Side-chain substitutions in a minibinder against an archaeal iron-dependent repressor

A methionine lies on a helix of the target, an iron-dependent repressor from Archaea, offering a nonpolar side chain amid the lysines, arginines and glutamates of the binding site. A 93-residue minibinder faces this site with its second helix, its fourth helix and the loop that follows. Every structure and outcome described here is a prediction, and none rests on a binding measurement.

Target sequence: MLGSRAEDYLEAIYSLSKEKGYAKVMELSEVLNVKPATVSEMLEKLSRMGYVEYKKRSHVKLTEKGVREAMKLREKRNVVIKFLKAIGVPEDVAERDACTIEHVLHPETLRQLRNFVRFVESSPAVNPRWLEHFREFCRTGRHPCKQR

Starting binder: GEEEREKVRKEVIKILKKMLEIAQKADESESEEEREKLHEEFQENAAKLYLLKLNYGVTAKEIKKLAKGIAGDDAELFNLFKRYMSNYLDDFD

Each mutant is compared with the parent sequence, meaning the best design so far. All substitutions are in the binder.

1. What happens on changing Glu32 to Leu and Leu54 to Asp? The mutant is predicted to bind more weakly, so the parent stays. Glu32 forms a salt bridge with target Arg111 and a hydrogen bond with target Asn115, neither of which a leucine side chain can make. Leu54 rests against target Gly21, whereas the charged aspartate only grazes target Ser17 and Lys18. Either loss could be responsible.

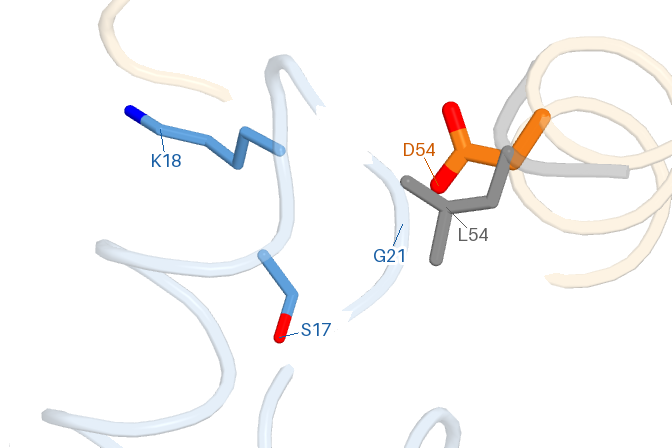
Leu54 to Asp beside target Ser17, Lys18 and Gly21, with the old side chain gray, the new one orange and target residues blue. These views use one predicted model apiece and draw its polar contacts as dashes; the text follows the consensus of the predictions, so the two can differ.

2. How do Glu32 to Asp and Leu51 to Met fare? They are predicted to be advantageous, and both enter the parent sequence. Aspartate, though shorter, keeps the bonds to target Arg111 and Asn115. The long, flexible methionine retains leucine's contacts with target Glu64 and Val67 and also reaches Thr63. This wider packing may outweigh the hydrogen bonds lost at binder Tyr50 and Asn87.

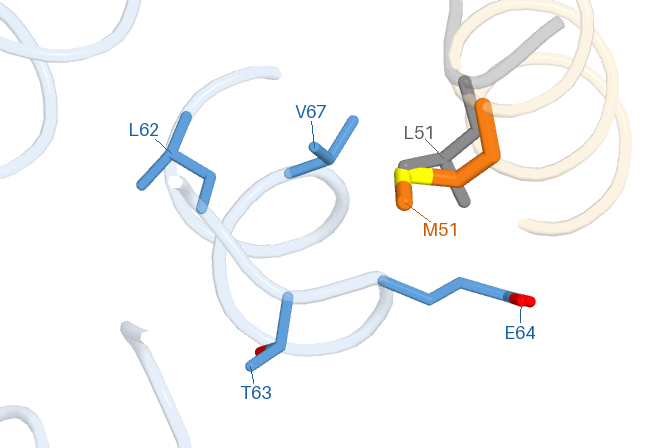
Leu51 to Met beside target Leu62, Thr63, Glu64 and Val67.

3. What follows from Lys48 to His with Tyr88 to Arg? The pair is expected to hurt and is dropped. His48 gains a hydrogen bond to target Glu64, which lysine hardly reaches. Arg88 still meets target Met71 but loses tyrosine's packing against target Glu75 and its backbone hydrogen bond to target Tyr14. A flat ring may cover this surface better than a flexible, charged chain.

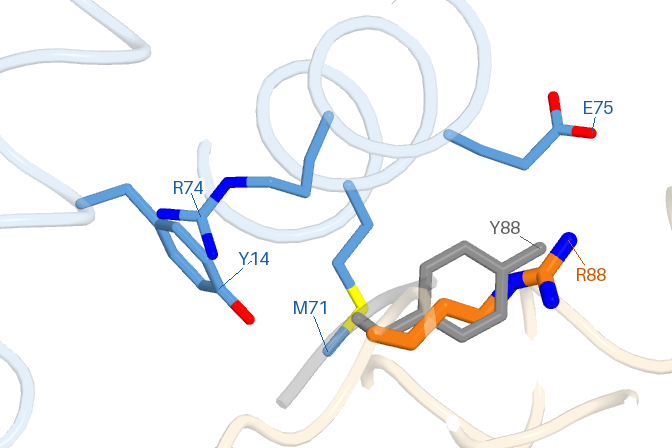
Tyr88 to Arg near target Tyr14, Met71, Arg74 and Glu75.

4. What is the effect of Tyr50 to Met and Tyr88 to Trp? Tighter binding is predicted, and this mutant becomes the parent. Met50 preserves the contacts with target Tyr14, Val67 and Met71. Trp88 lies against target Met71 and Glu75 as tyrosine does, and its ring NH can donate the new hydrogen bond to the Met71 backbone. That bond may help offset the salt bridges lost by binder Asp90, though neither substitution is tested alone.

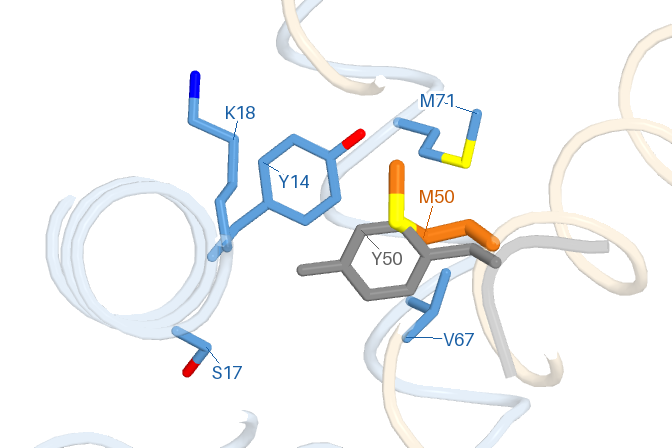
Tyr50 to Met among target Tyr14, Ser17, Lys18, Val67 and Met71.

5. What do Gln43 to Ile and Asn87 to Phe do? Together they are expected to help, and both are carried forward. Ile43 takes over glutamine's contact with target Lys72, which gains a salt bridge to binder Glu40. Phe87 gives up asparagine's hydrogen bond to target Lys82 but keeps the contacts with target Glu75 and Asn78, and now also lies against Val79, Lys82, Arg114 and Val117. Its ring plausibly suits the valines and the hydrocarbon stems of the charged residues.

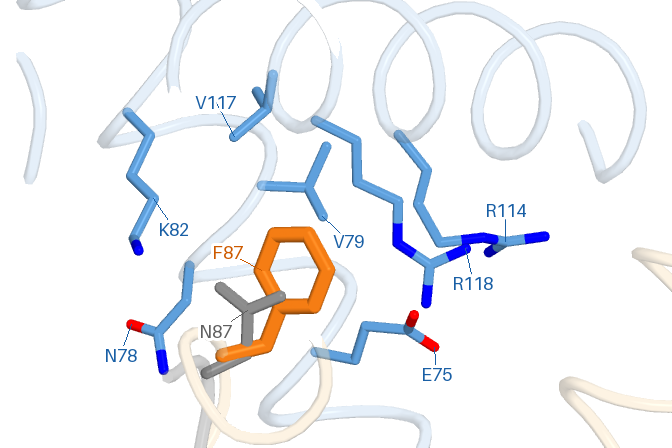
Asn87 to Phe among target Glu75, Asn78, Val79, Lys82, Arg114 and Val117.

6. How does the binder respond to Glu30 to Lys and Arg83 to Ile? The pair is predicted to be tolerated, with no clear gain, so the parent is kept. Position 30 has no lasting contact with the target in either form. Arg83 only brushes target Ser122, while Ile83 leans on target Arg118. Other contacts come and go, perhaps cancelling out.

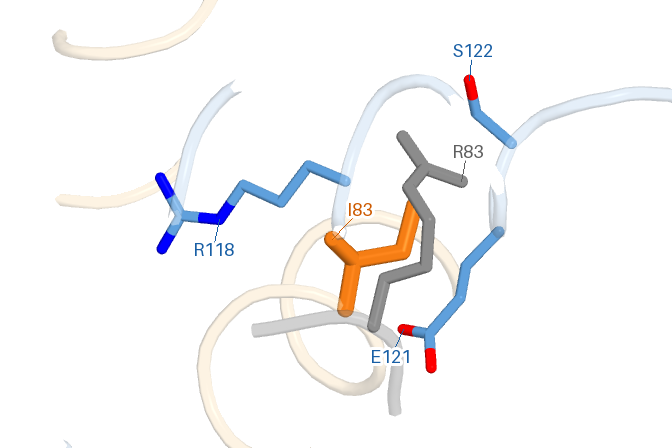
Arg83 to Ile near target Arg118, Glu121 and Ser122.

7. What if Arg83 to Ile is paired with Asp27 to Asn? Predicted binding is about the same, and the parent remains. Neither new side chain holds a contact with the target. Isoleucine's packing against target Arg118 does not recur, suggesting that position 83 is peripheral.

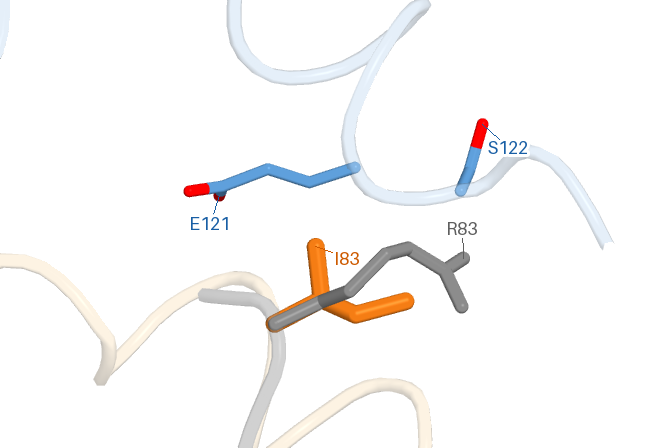
Arg83 to Ile with target Glu121 and Ser122.

8. What comes of Phe87 to Asn together with Trp88 to Tyr? Restoring these starting residues is predicted to be damaging, and they are not kept. Asn87 recovers its hydrogen bond to target Lys82 but lacks the ring's broad packing, including that against target Val79 and Val117. Tyr88 bonds through its backbone to target Tyr14, while the bond to the target Met71 backbone disappears. The regained polar contacts seem a poor exchange for the larger rings.

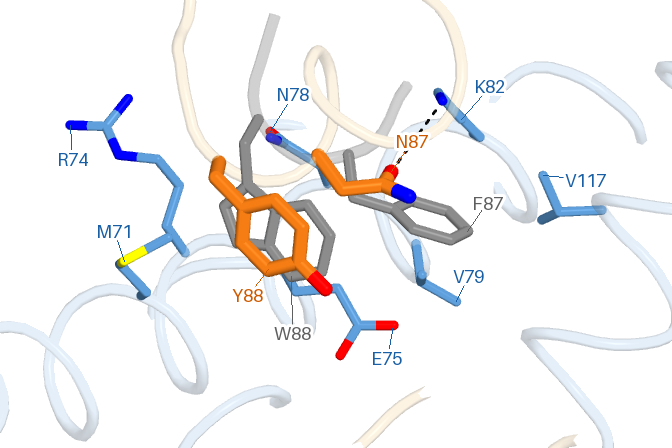
Phe87 to Asn and Trp88 to Tyr beside target Met71, Glu75, Asn78, Val79, Lys82 and Val117.

9. How do Leu54 to Ser and Asp91 to Glu affect the design? It is predicted to bind far more weakly, leaving the parent in place. The small serine loses leucine's packing against target Ser17 and Gly21. In the parent, Asp91 has a hydrogen bond to target Tyr14 and a salt bridge to target Arg74, but Glu91 merely skims target Lys18. Since the charge is unchanged, side-chain length may matter here.

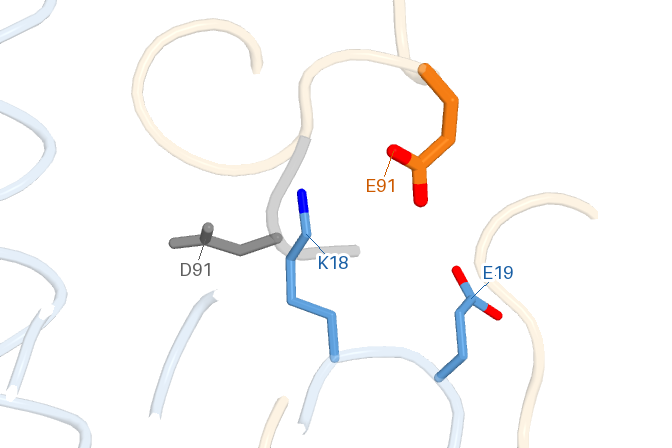
Asp91 to Glu near target Lys18 and Glu19, with the old binder laid onto the new pose.

10. What about Lys64 to Met with Trp88 to Tyr? This mutant is expected to hurt binding and is set aside. Binder position 64 makes no steady contact before or after. Tyr88 still covers target Met71 and Glu75, but lacks tryptophan's contact with target Arg74 and its bond to the Met71 backbone. That makes position 88 the likelier cause, although an indirect effect of binder Met64 is possible.

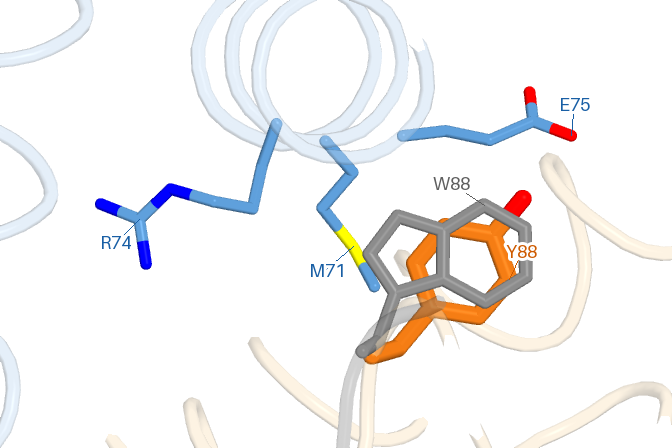
Trp88 to Tyr beside target Met71, Arg74 and Glu75.

11. Where do Asp27 to Leu and Glu62 to Met lead? Weaker binding is predicted, and the parent stands. Neither position, in the binder's first and third helices, has a lasting target contact in either design. Binder Asp32, Ala47 and Lys48 lose contacts while Met50 and Asp90 gain them, so the contacts offer no clear explanation.

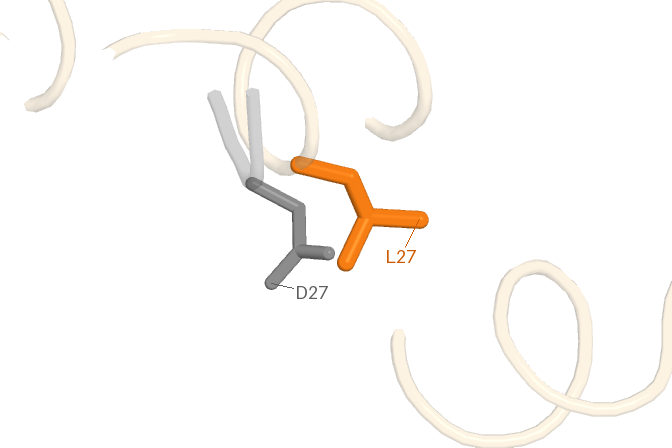
Asp27 to Leu, with no target residue close enough to be drawn.

12. What results from Met51 to Ser and Asp91 to Ile? The combination is predicted to be severely damaging and is discarded. Serine scarcely reaches the patch of target Thr63, Glu64 and Val67 that methionine covers. Ile91 still touches target Tyr14, but its nonpolar side chain can form neither the hydrogen bond there nor the salt bridge to target Arg74. Both losses may contribute.

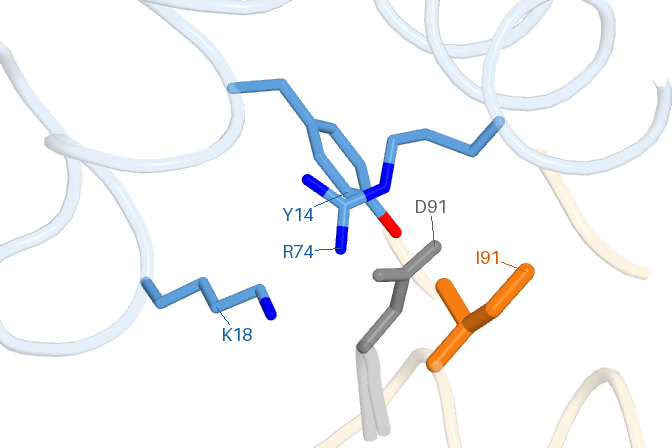
Asp91 to Ile near target Tyr14, Lys18 and Arg74.

13. How does a mutant with Met50 to Trp and Trp88 to Phe compare? It is predicted to bind more weakly than the parent, which is retained. Trp50 adds contacts with target Lys18 and Met71. Phe88 stays against target Met71 and Glu75, but misses Arg74 and has no ring NH for the Met71 backbone. Binder His39 also loses its hydrogen bonds to target Glu75 and Arg118. The extra packing apparently fails to compensate.

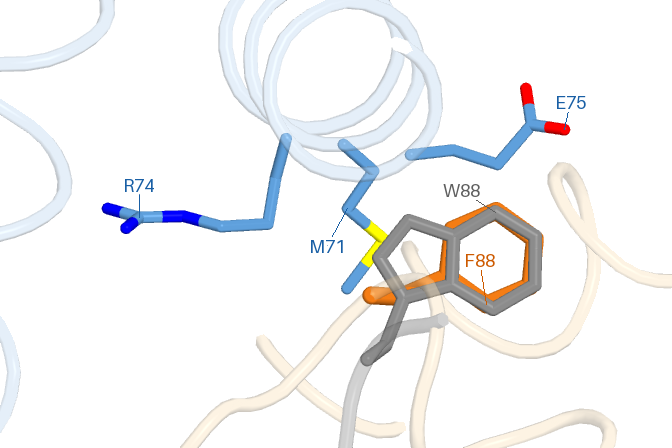
Trp88 to Phe beside target Met71, Arg74 and Glu75.

14. What happens with Ala46 to Asn and Leu54 to Lys? They are expected to hurt greatly, and neither is adopted. Asn46 makes fuller contact with target Met71 than alanine does. Lys54 trades leucine's packing against target Ser17 and Gly21 for hydrogen bonds to Ser17 and contact with target Tyr14, while binder Phe92 loses touch with target Met71. The contacts alone do not explain so large a drop, but stripping water from the new polar groups may be costly.

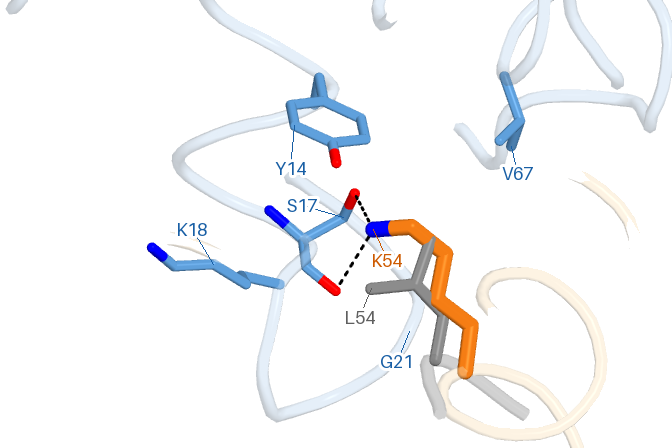
Leu54 to Lys among target Tyr14, Ser17, Lys18, Gly21 and Val67.

15. What is the outcome of Arg83 to Ile with Tyr84 to Trp? The pair is predicted to be roughly neutral, so the parent is unchanged. Ile83 lies against target Arg118 and Ser122, and Trp84 keeps tyrosine's contact with Arg118. Either ring seems able to rest on this arginine, and losses at binder Lys48, Asp90 and Phe92 may balance any added packing.

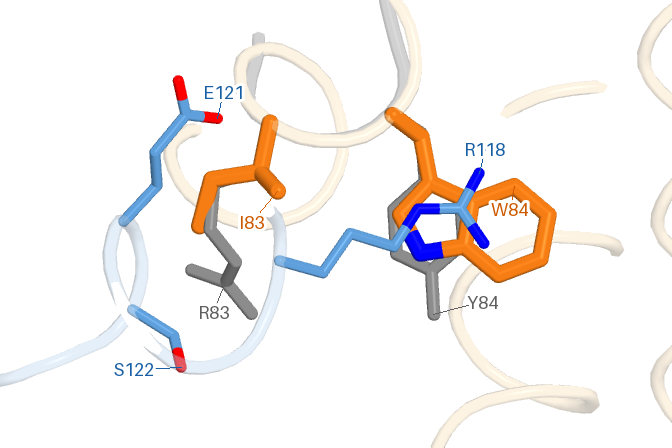
Arg83 to Ile and Tyr84 to Trp near target Arg118, Glu121 and Ser122.

The best design overall is mutant 5, which differs from the start by Asp32, Ile43, Met50, Met51, Phe87 and Trp88. It is predicted to bind far more tightly than the starting binder, and its interface is modelled with confidence.

Final binder: GEEEREKVRKEVIKILKKMLEIAQKADESESDEEREKLHEEFIENAAKLMMLKLNYGVTAKEIKKLAKGIAGDDAELFNLFKRYMSFWLDDFD

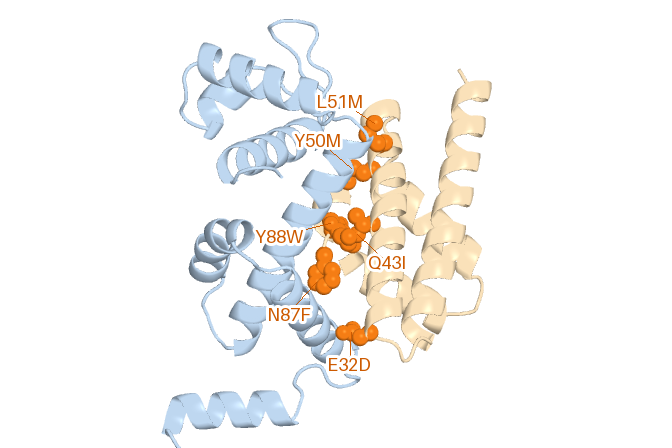
The whole final complex, with the target pale blue, the binder pale orange and the side chains that differ from the start as orange spheres.

Against this target, the predictions favor large aromatic side chains in the binder's closing loop. Phe87 covers the patch around target Val79 and Val117, and Trp88 both packs against target Met71 and bonds to its backbone. Nearby, they favor the short acid Asp91, facing target Tyr14 and Arg74.

Along the binder's second helix, the predictions favor nonpolar side chains at one end: Met50 and Met51 around target Val67, and Leu54 against target Ser17 and Gly21. The other end is polar, with binder Asp32, Glu36 and Glu40 pairing with target Arg111, Arg114 and Lys72, and binder His39 linking target Glu75 and Arg118. Binder positions 83 and 84 appear more permissive.

The predictions argue against polar residues at binder positions 51 and 54, against losing the acid at 32, and against replacing Phe87, Trp88 or Asp91, even with a close chemical relative at the last two. Because every mutant carries two substitutions, each preference for a single position remains an inference.